User: The target is a rhodanese domain-containing protein from a viral metagenome: MLSGWFEKPINRIGFEDMKYAIEHSSQYLLINTLPASEQRCLIKNTLPCAVEETAINEKITQLQLRKCCIIVYGRNAADATADKKYKQLTTLGFTNVYIYAGGLFEWLLLQDVYGNSEFPTTEKELDILKYRAAKQFDIPRIGF

The starting minibinder is: MRERRILRIINKIDSGEELSPEDLEFLRSFFKNRRSRKERLLSMLMEDRLEVYAKENPNEEVEELLEILQ

Predicted starting complex, target first:
Amino acid sequence: MLSGWFEKPINRIGFEDMKYAIEHSSQYLLINTLPASEQRCLIKNTLPCAVEETAINEKITQLQLRKCCIIVYGRNAADATADKKYKQLTTLGFTNVYIYAGGLFEWLLLQDVYGNSEFPTTEKELDILKYRAAKQFDIPRIGF
Amino acid sequence: MRERRILRIINKIDSGEELSPEDLEFLRSFFKNRRSRKERLLSMLMEDRLEVYAKENPNEEVEELLEILQ
């Protein structure tokens, strides 16, 4: 409870930390924020949506709010649902919550480039671009 | 070598770190010389990341990088 508390920074991690977490899956809860109908392909070891509430309640019951590490990710880097879930978890009292800001889009694109063994997922997804951030306005980039 | 540098930059942005002038100069060269499918995919990812990064770190040089990808 030091300088970080007074600044309240969002704890962000990169894909390297995500790889570490997958390799140490007993120590991390990986939670996605995609719509339920779009969860066929997820980052490896992501907690299934159906058991998410039960798993969180168990950590609360076991008084592990300060020990449990939770990583949250959404569709892509512009996906605000990850921020919303982060706030929900910190409001419940979890102190070690992190956001993988690159999200599923970054992971799948890196998987396409470097391979499934380097960036594993629960299923194969060939349409990577559907996870890309939508632009708020359709503005031409050629100027004028 | 270039691939390792671009991966480090992606991870750096993921972690919320600011890009150095050396990182930006590397990206300029990487974008201008992109040819392979891999380089074009990584440039597309970096475009999306730089658009978010620019909102938190306004920088004329970052805007110039995004123009290269047009």

Model: All structures and effects here are computed, and none is confirmed by experiment.

User: Binder Ser15 grazes target residues 12–14, and binder Lys38 rests against target Val113. Could Ser15Asp/Lys38Met cost the binder some grip?

Model: Yes, the predicted grip loosens sharply. No reliable pose emerges, so contacts cannot explain why.

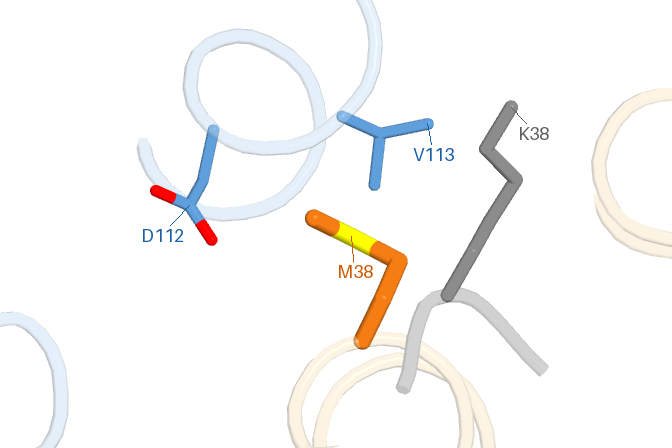
Lys38Met beside target Asp112 and Val113, with the old side chain gray, the new one orange and target residues blue. Dashes in these pictures mark polar contacts in a single prediction; the discussion ignores those that don't recur across predictions.

User: Binder Glu3 brushes target Tyr114, while binder Asn11 hydrogen-bonds to the target's Phe15 and Glu16 backbone and Glu16 side chain. Does Glu3Asn/Asn11Arg favour or disfavour complex formation?

Model: It is strongly disfavoured in the prediction. Binder Asn3 has no stable contact, and Arg11 forms a salt bridge with target Glu16, probably a poor substitute for the backbone bonds.

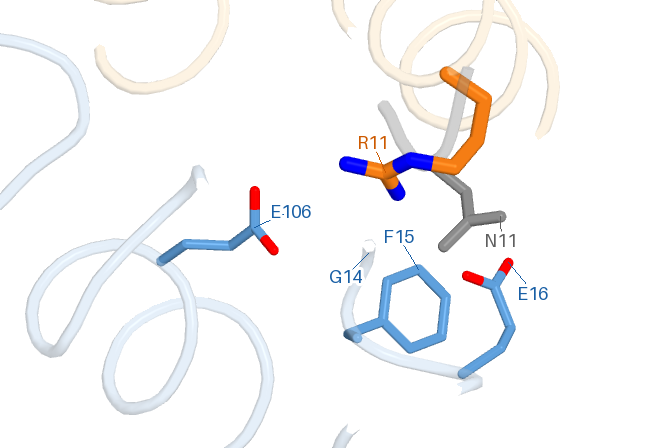
Asn11Arg near target Gly14, Phe15 and Glu16.

User: Binder Leu45 nestles among target Phe105, Glu106, Leu109 and Leu110, and binder Glu56 pairs with target Arg12. Does Leu45Phe/Glu56Asn reduce affinity?

Model: Yes, predicted affinity falls steeply, with no dependable pose. An oversized ring or the lost charge could be responsible.

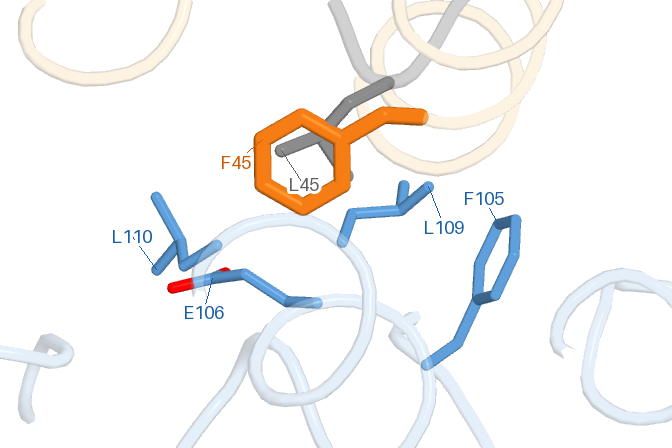
Leu45Phe among target Phe105, Glu106, Leu109 and Leu110.

User: Binder Asn11 bonds to the target backbone, and binder Gln70 skims target Arg141. Could Asn11Arg/Gln70Asn weaken the grip?

Model: Yes, the modelled grip is far weaker. Binder Asn70 grazes target Ile139, and Arg11 again trades backbone bonds for a salt bridge, making that shared swap the likely cause.

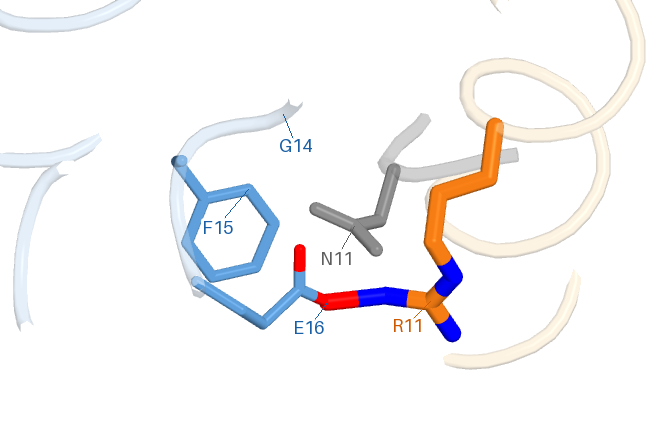
Asn11Arg beside target Gly14, Phe15 and Glu16.

User: Binder Arg49 touches target Ala77 and pairs with target Glu106, while binder Glu51 bridges to target Lys135 and Arg141. Is complex formation favoured or disfavoured by Arg49His/Glu51Gln?

Model: Favoured, by prediction, and this variant becomes the parent sequence. Binder His49 keeps target Ala77 and hydrogen-bonds to Glu106, while binder Gln51 makes only glancing contact. Binder Asp14 and Asp48 gain bonds to the target backbone, suggesting a closer fit, though neither swap can be credited alone.

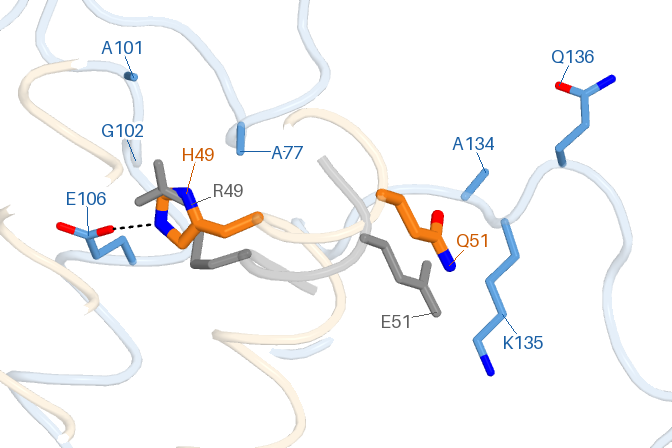
Arg49His/Glu51Gln near target Ala77, Glu106 and Lys135.

User: Binder Asp14 and Asp48 bond to the backbone of target Gly102 and Ala133, respectively, and Asp48 pairs with target Arg132. Does Asp14Asn/Asp48Gln lower affinity?

Model: Yes, computed affinity drops greatly. Binder Gln48 still lies against target Phe105 and Ala133, but Asn14 hardly engages. Losing both backbone bonds and the salt bridge may explain it.

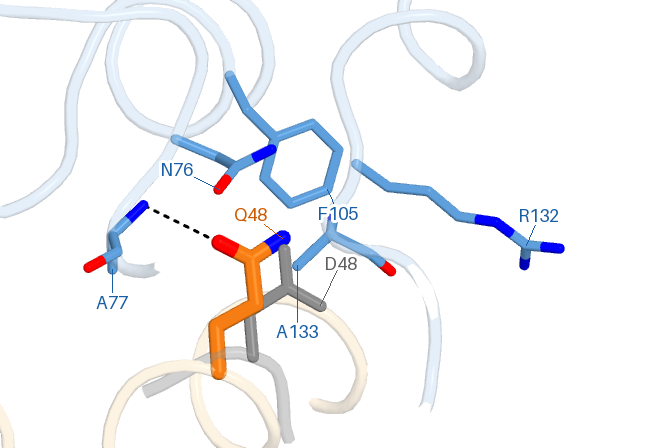
Asp48Gln near target Phe105, Arg132 and Ala133.

User: Binder Leu7 sits against target Phe15 and Tyr114, and binder Asn57 has no lasting contact. Could Leu7Trp/Asn57Tyr cost some grip?

Model: Yes, a great deal, in the prediction. Binder Trp7 meets target Phe15, Glu106 and Leu110, while binder Tyr57 stays unengaged. The bulky indole may displace the first helix, since binder Asn11 loses a backbone bond.

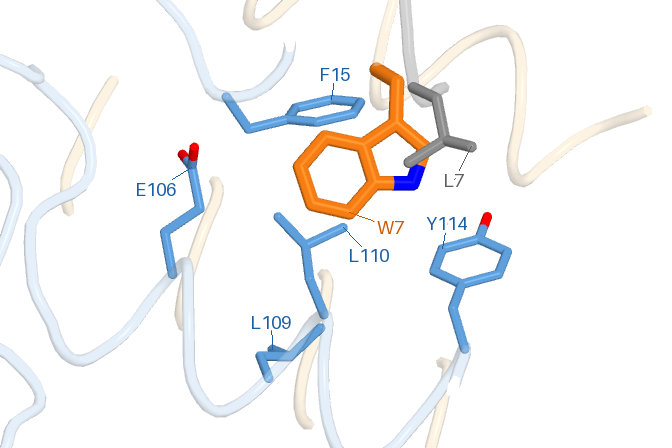
Leu7Trp among target Phe15, Glu106, Leu110 and Tyr114.

User: Binder Met44 touches target Phe105, Leu129 and Arg132, and binder Glu47 pairs with target Arg132 and Lys135. Does Met44Gln/Glu47Asp favour or disfavour the complex?

Model: The modelled complex is disfavoured. Both new residues keep only target Arg132, probably because glutamine suits the hydrophobic patch less well and aspartate has a shorter reach.

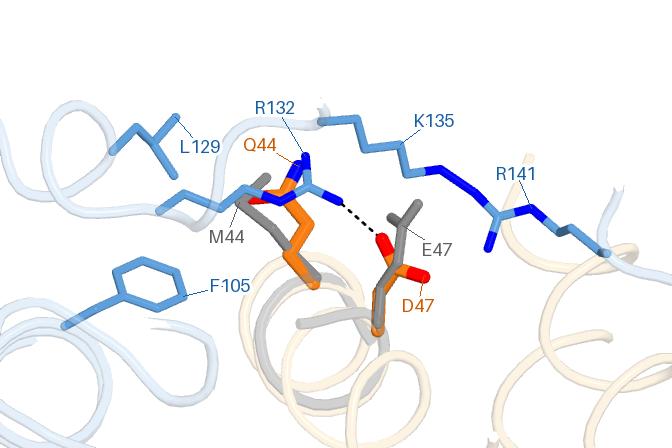
Met44Gln/Glu47Asp near target Phe105, Leu129, Arg132 and Lys135.

User: Binder Asp14 contacts target Gly14 and Gly102, and binder Leu41 lies on target Leu109 and Val113. Does Asp14Tyr/Leu41Phe reduce affinity?

Model: Yes, expected affinity decreases sharply. Binder Tyr14 adds packing and a hydrogen bond to target Glu106, and binder Phe41 exchanges target Val113 for Asp112. The pose shifts and binder Asn11 loses a backbone bond, suggesting the rings crowd the interface.

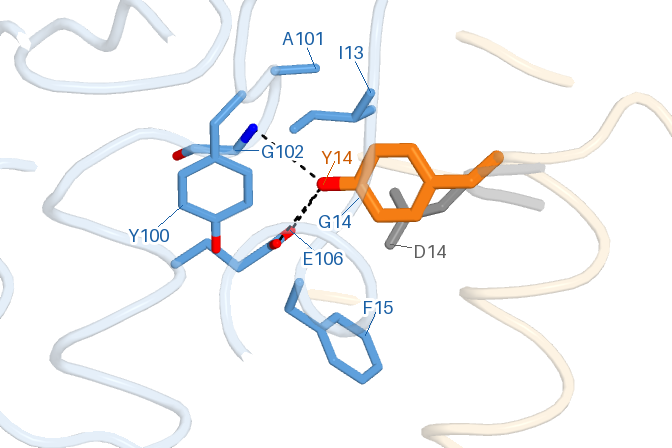
Asp14Tyr near target Phe15, Gly102 and Glu106, with the old binder overlaid on the new pose.

User: Binder Leu7 touches target Phe15 and Tyr114, and binder Asn11 holds target residues 14–16. Could Leu7Phe/Asn11Arg loosen the grip?

Model: Yes, the predicted grip loosens. Binder Phe7 adds target Leu110, but binder Arg11 finds no steady partner, again pointing to the lost asparagine bonds.

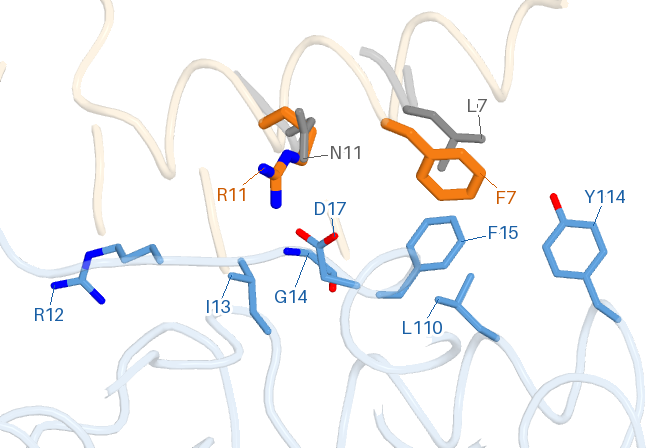
Leu7Phe/Asn11Arg near target Phe15, Leu110 and Tyr114, with the old binder overlaid on the new pose.

User: Binder Ile10 leans on target Phe15, and binder Asp14 bonds to target Gly102. Is association favoured or disfavoured by Ile10Arg/Asp14Gln?

Model: Heavily disfavoured, as modelled. Binder Arg10 pairs with target Glu106, and binder Gln14 bonds to the target's Ile13 backbone. Binder positions 10 and 11 both let go of target Phe15, which likely outweighs those gains.

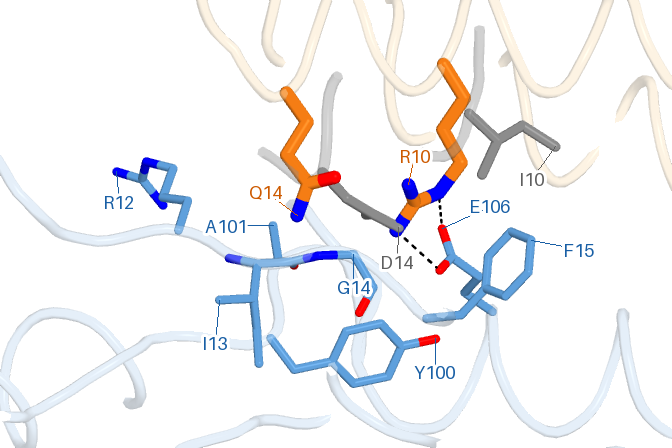
Ile10Arg/Asp14Gln near target Ile13, Phe15 and Glu106.

User: Binder Leu41 covers target Leu109 and Val113, and binder Glu56 bridges to target Arg12. Does Leu41Phe/Glu56Lys lower affinity?

Model: Yes, predicted affinity declines. Binder Phe41 meets target Leu109 and Asp112, while binder Lys56 puts a positive charge near target Arg12. Repulsion and altered packing may both contribute.

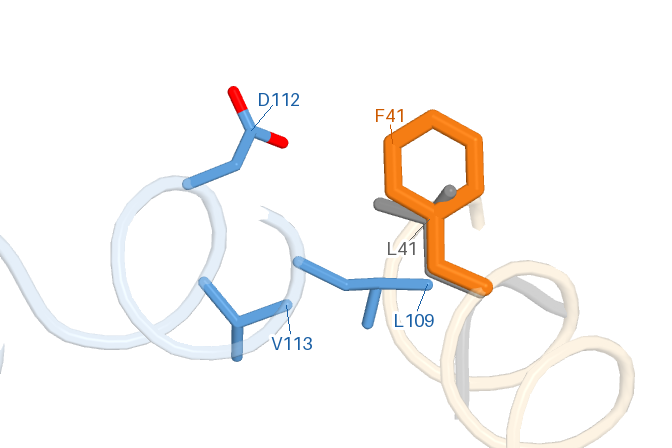
Leu41Phe beside target Leu109, Asp112 and Val113.

User: Binder Leu7 and Ile10 share target Phe15, with Leu7 also reaching target Tyr114. Could Leu7Val/Ile10Met cost some grip?

Model: Yes, the computed grip slackens greatly. Binder Val7 adds target Leu110, but binder Met10 leaves target Phe15 for Glu106, and binder Asn11 loses a backbone bond. Shape seems to matter here as well as hydrophobicity.

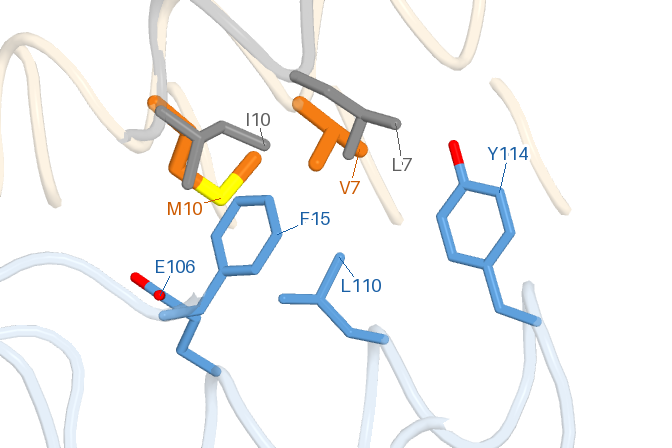
Leu7Val/Ile10Met near target Phe15, Glu106, Leu110 and Tyr114.

User: Binder Leu45 contacts target Phe105, Glu106, Leu109 and Leu110, and binder Gln70 brushes target Ile139. Does Leu45Ile/Gln70Asn favour or disfavour complex formation?

Model: It is predicted to be favoured, making this variant the parent sequence. Binder Ile45 keeps all but target Phe105, binder Asn70 skims target Lys135, and binder Asp14 and Ser15 gain bonds to the target backbone. Isoleucine may seat the helices better, though its effect is not isolated.

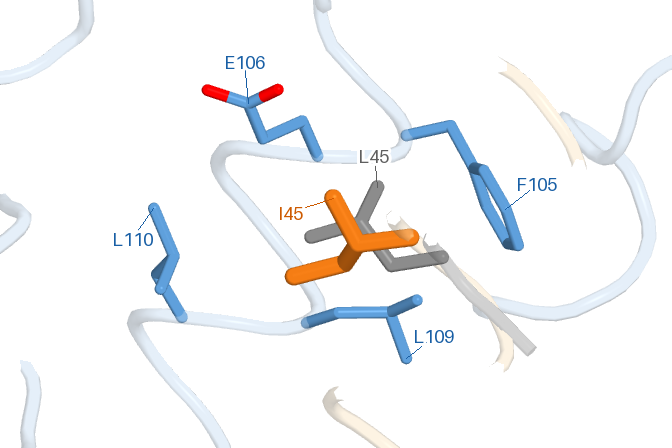
Leu45Ile among target Phe105, Glu106, Leu109 and Leu110.

User: Binder Asp14 now bonds to the backbone of target Phe15 and Gly102, and binder Asp48 to that of target Ala133. Does Asp14Asn/Asp48Gln reduce affinity in this parent sequence?

Model: Yes, modelled affinity plunges. Binder Asn14 only grazes the target, and binder Gln48 rests on target Ala77 and Phe105. The missing backbone bonds are again the likely reason.

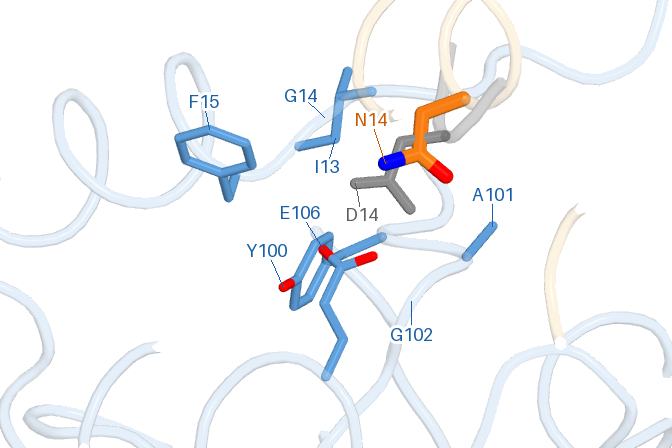
Asp14Asn near target Gly14, Phe15 and Gly102.

User: Binder Leu7 lies against target Phe15 and Tyr114, while binder Ala54 has no regular contact. Could Leu7Trp/Ala54Arg weaken the grip?

Model: Yes, the expected grip is far weaker. There is no trustworthy pose to inspect, but both tryptophan variants fare badly, suggesting too much bulk.

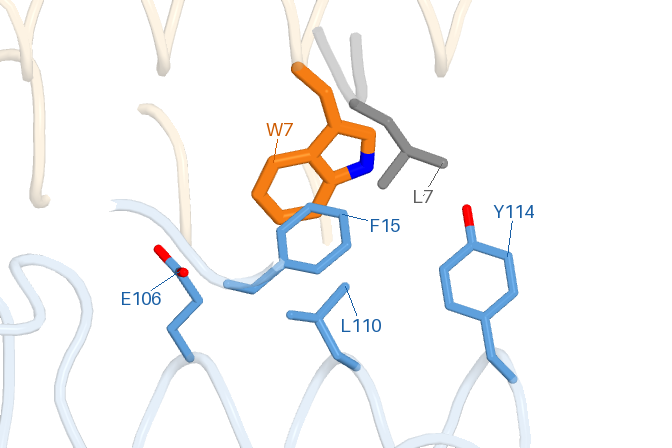
Leu7Trp beside target Phe15, Leu110 and Tyr114.

User: Binder Asp14 touches target Gly14 and Tyr100 besides making its backbone bonds, and binder Ala54 is unengaged. Is the complex favoured or disfavoured by Asp14Asn/Ala54Arg?

Model: Disfavoured, in the prediction. Binder Arg54 finds no stable partner. Binder Asn14 bonds to target Gly102 and Glu106 but loses the target's Phe15 backbone. Aspartate may accept backbone hydrogen bonds better, despite the nearby negative charge.

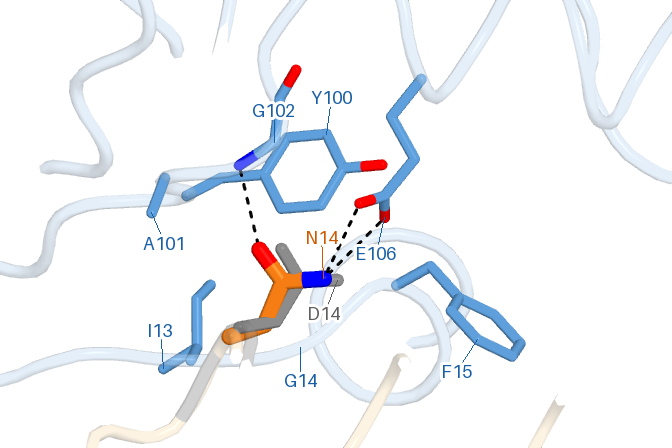
Asp14Asn among target Phe15, Tyr100, Gly102 and Glu106.

User: Which design is best overall?

Model: The predictions favour the one carrying Leu45Ile/Arg49His/Glu51Gln/Gln70Asn: MRERRILRIINKIDSGEELSPEDLEFLRSFFKNRRSRKERLLSMIMEDHLQVYAKENPNEEVEELLEILN

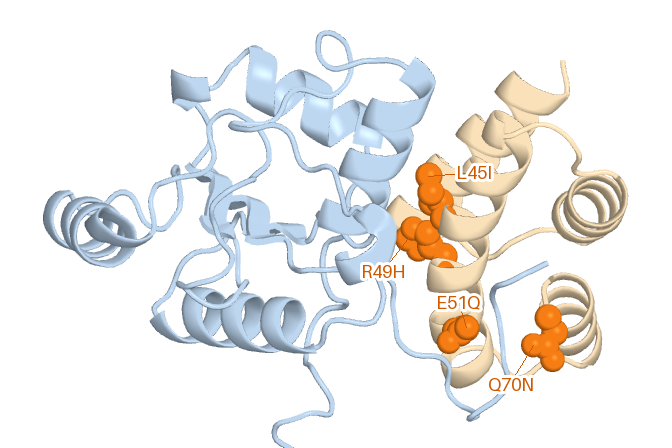
The final complex, with the target pale blue, the binder pale orange and side chains changed from the start as orange spheres.

User: What does this target want from a binder?

Model: The swaps come in pairs, so individual preferences are inferences. On the binder's first helix, the predictions favour Asn11 and Asp14, short polar side chains that bond to the target backbone at Phe15, Glu16 and Gly102. Beside them, binder Leu7 and Ile10 supply aliphatic packing around target Phe15.

On the binder's third helix, they favour hydrophobic Leu41, Met44 and Ile45 against target Leu109, Leu110, Val113 and Leu129. Around that core, binder Glu47 reaches target Arg132 and Lys135, binder Asp48 bonds to the target's Ala133 backbone, and binder His49, introduced alongside Gln51, bonds to target Glu106.

The predictions argue against aromatic rings at binder positions 7, 14, 41 and 45, replacing Asn11 or Asp14, and a positive charge at 56. New salt bridges do not appear to repay the loss of hydrogen bonds to the target backbone.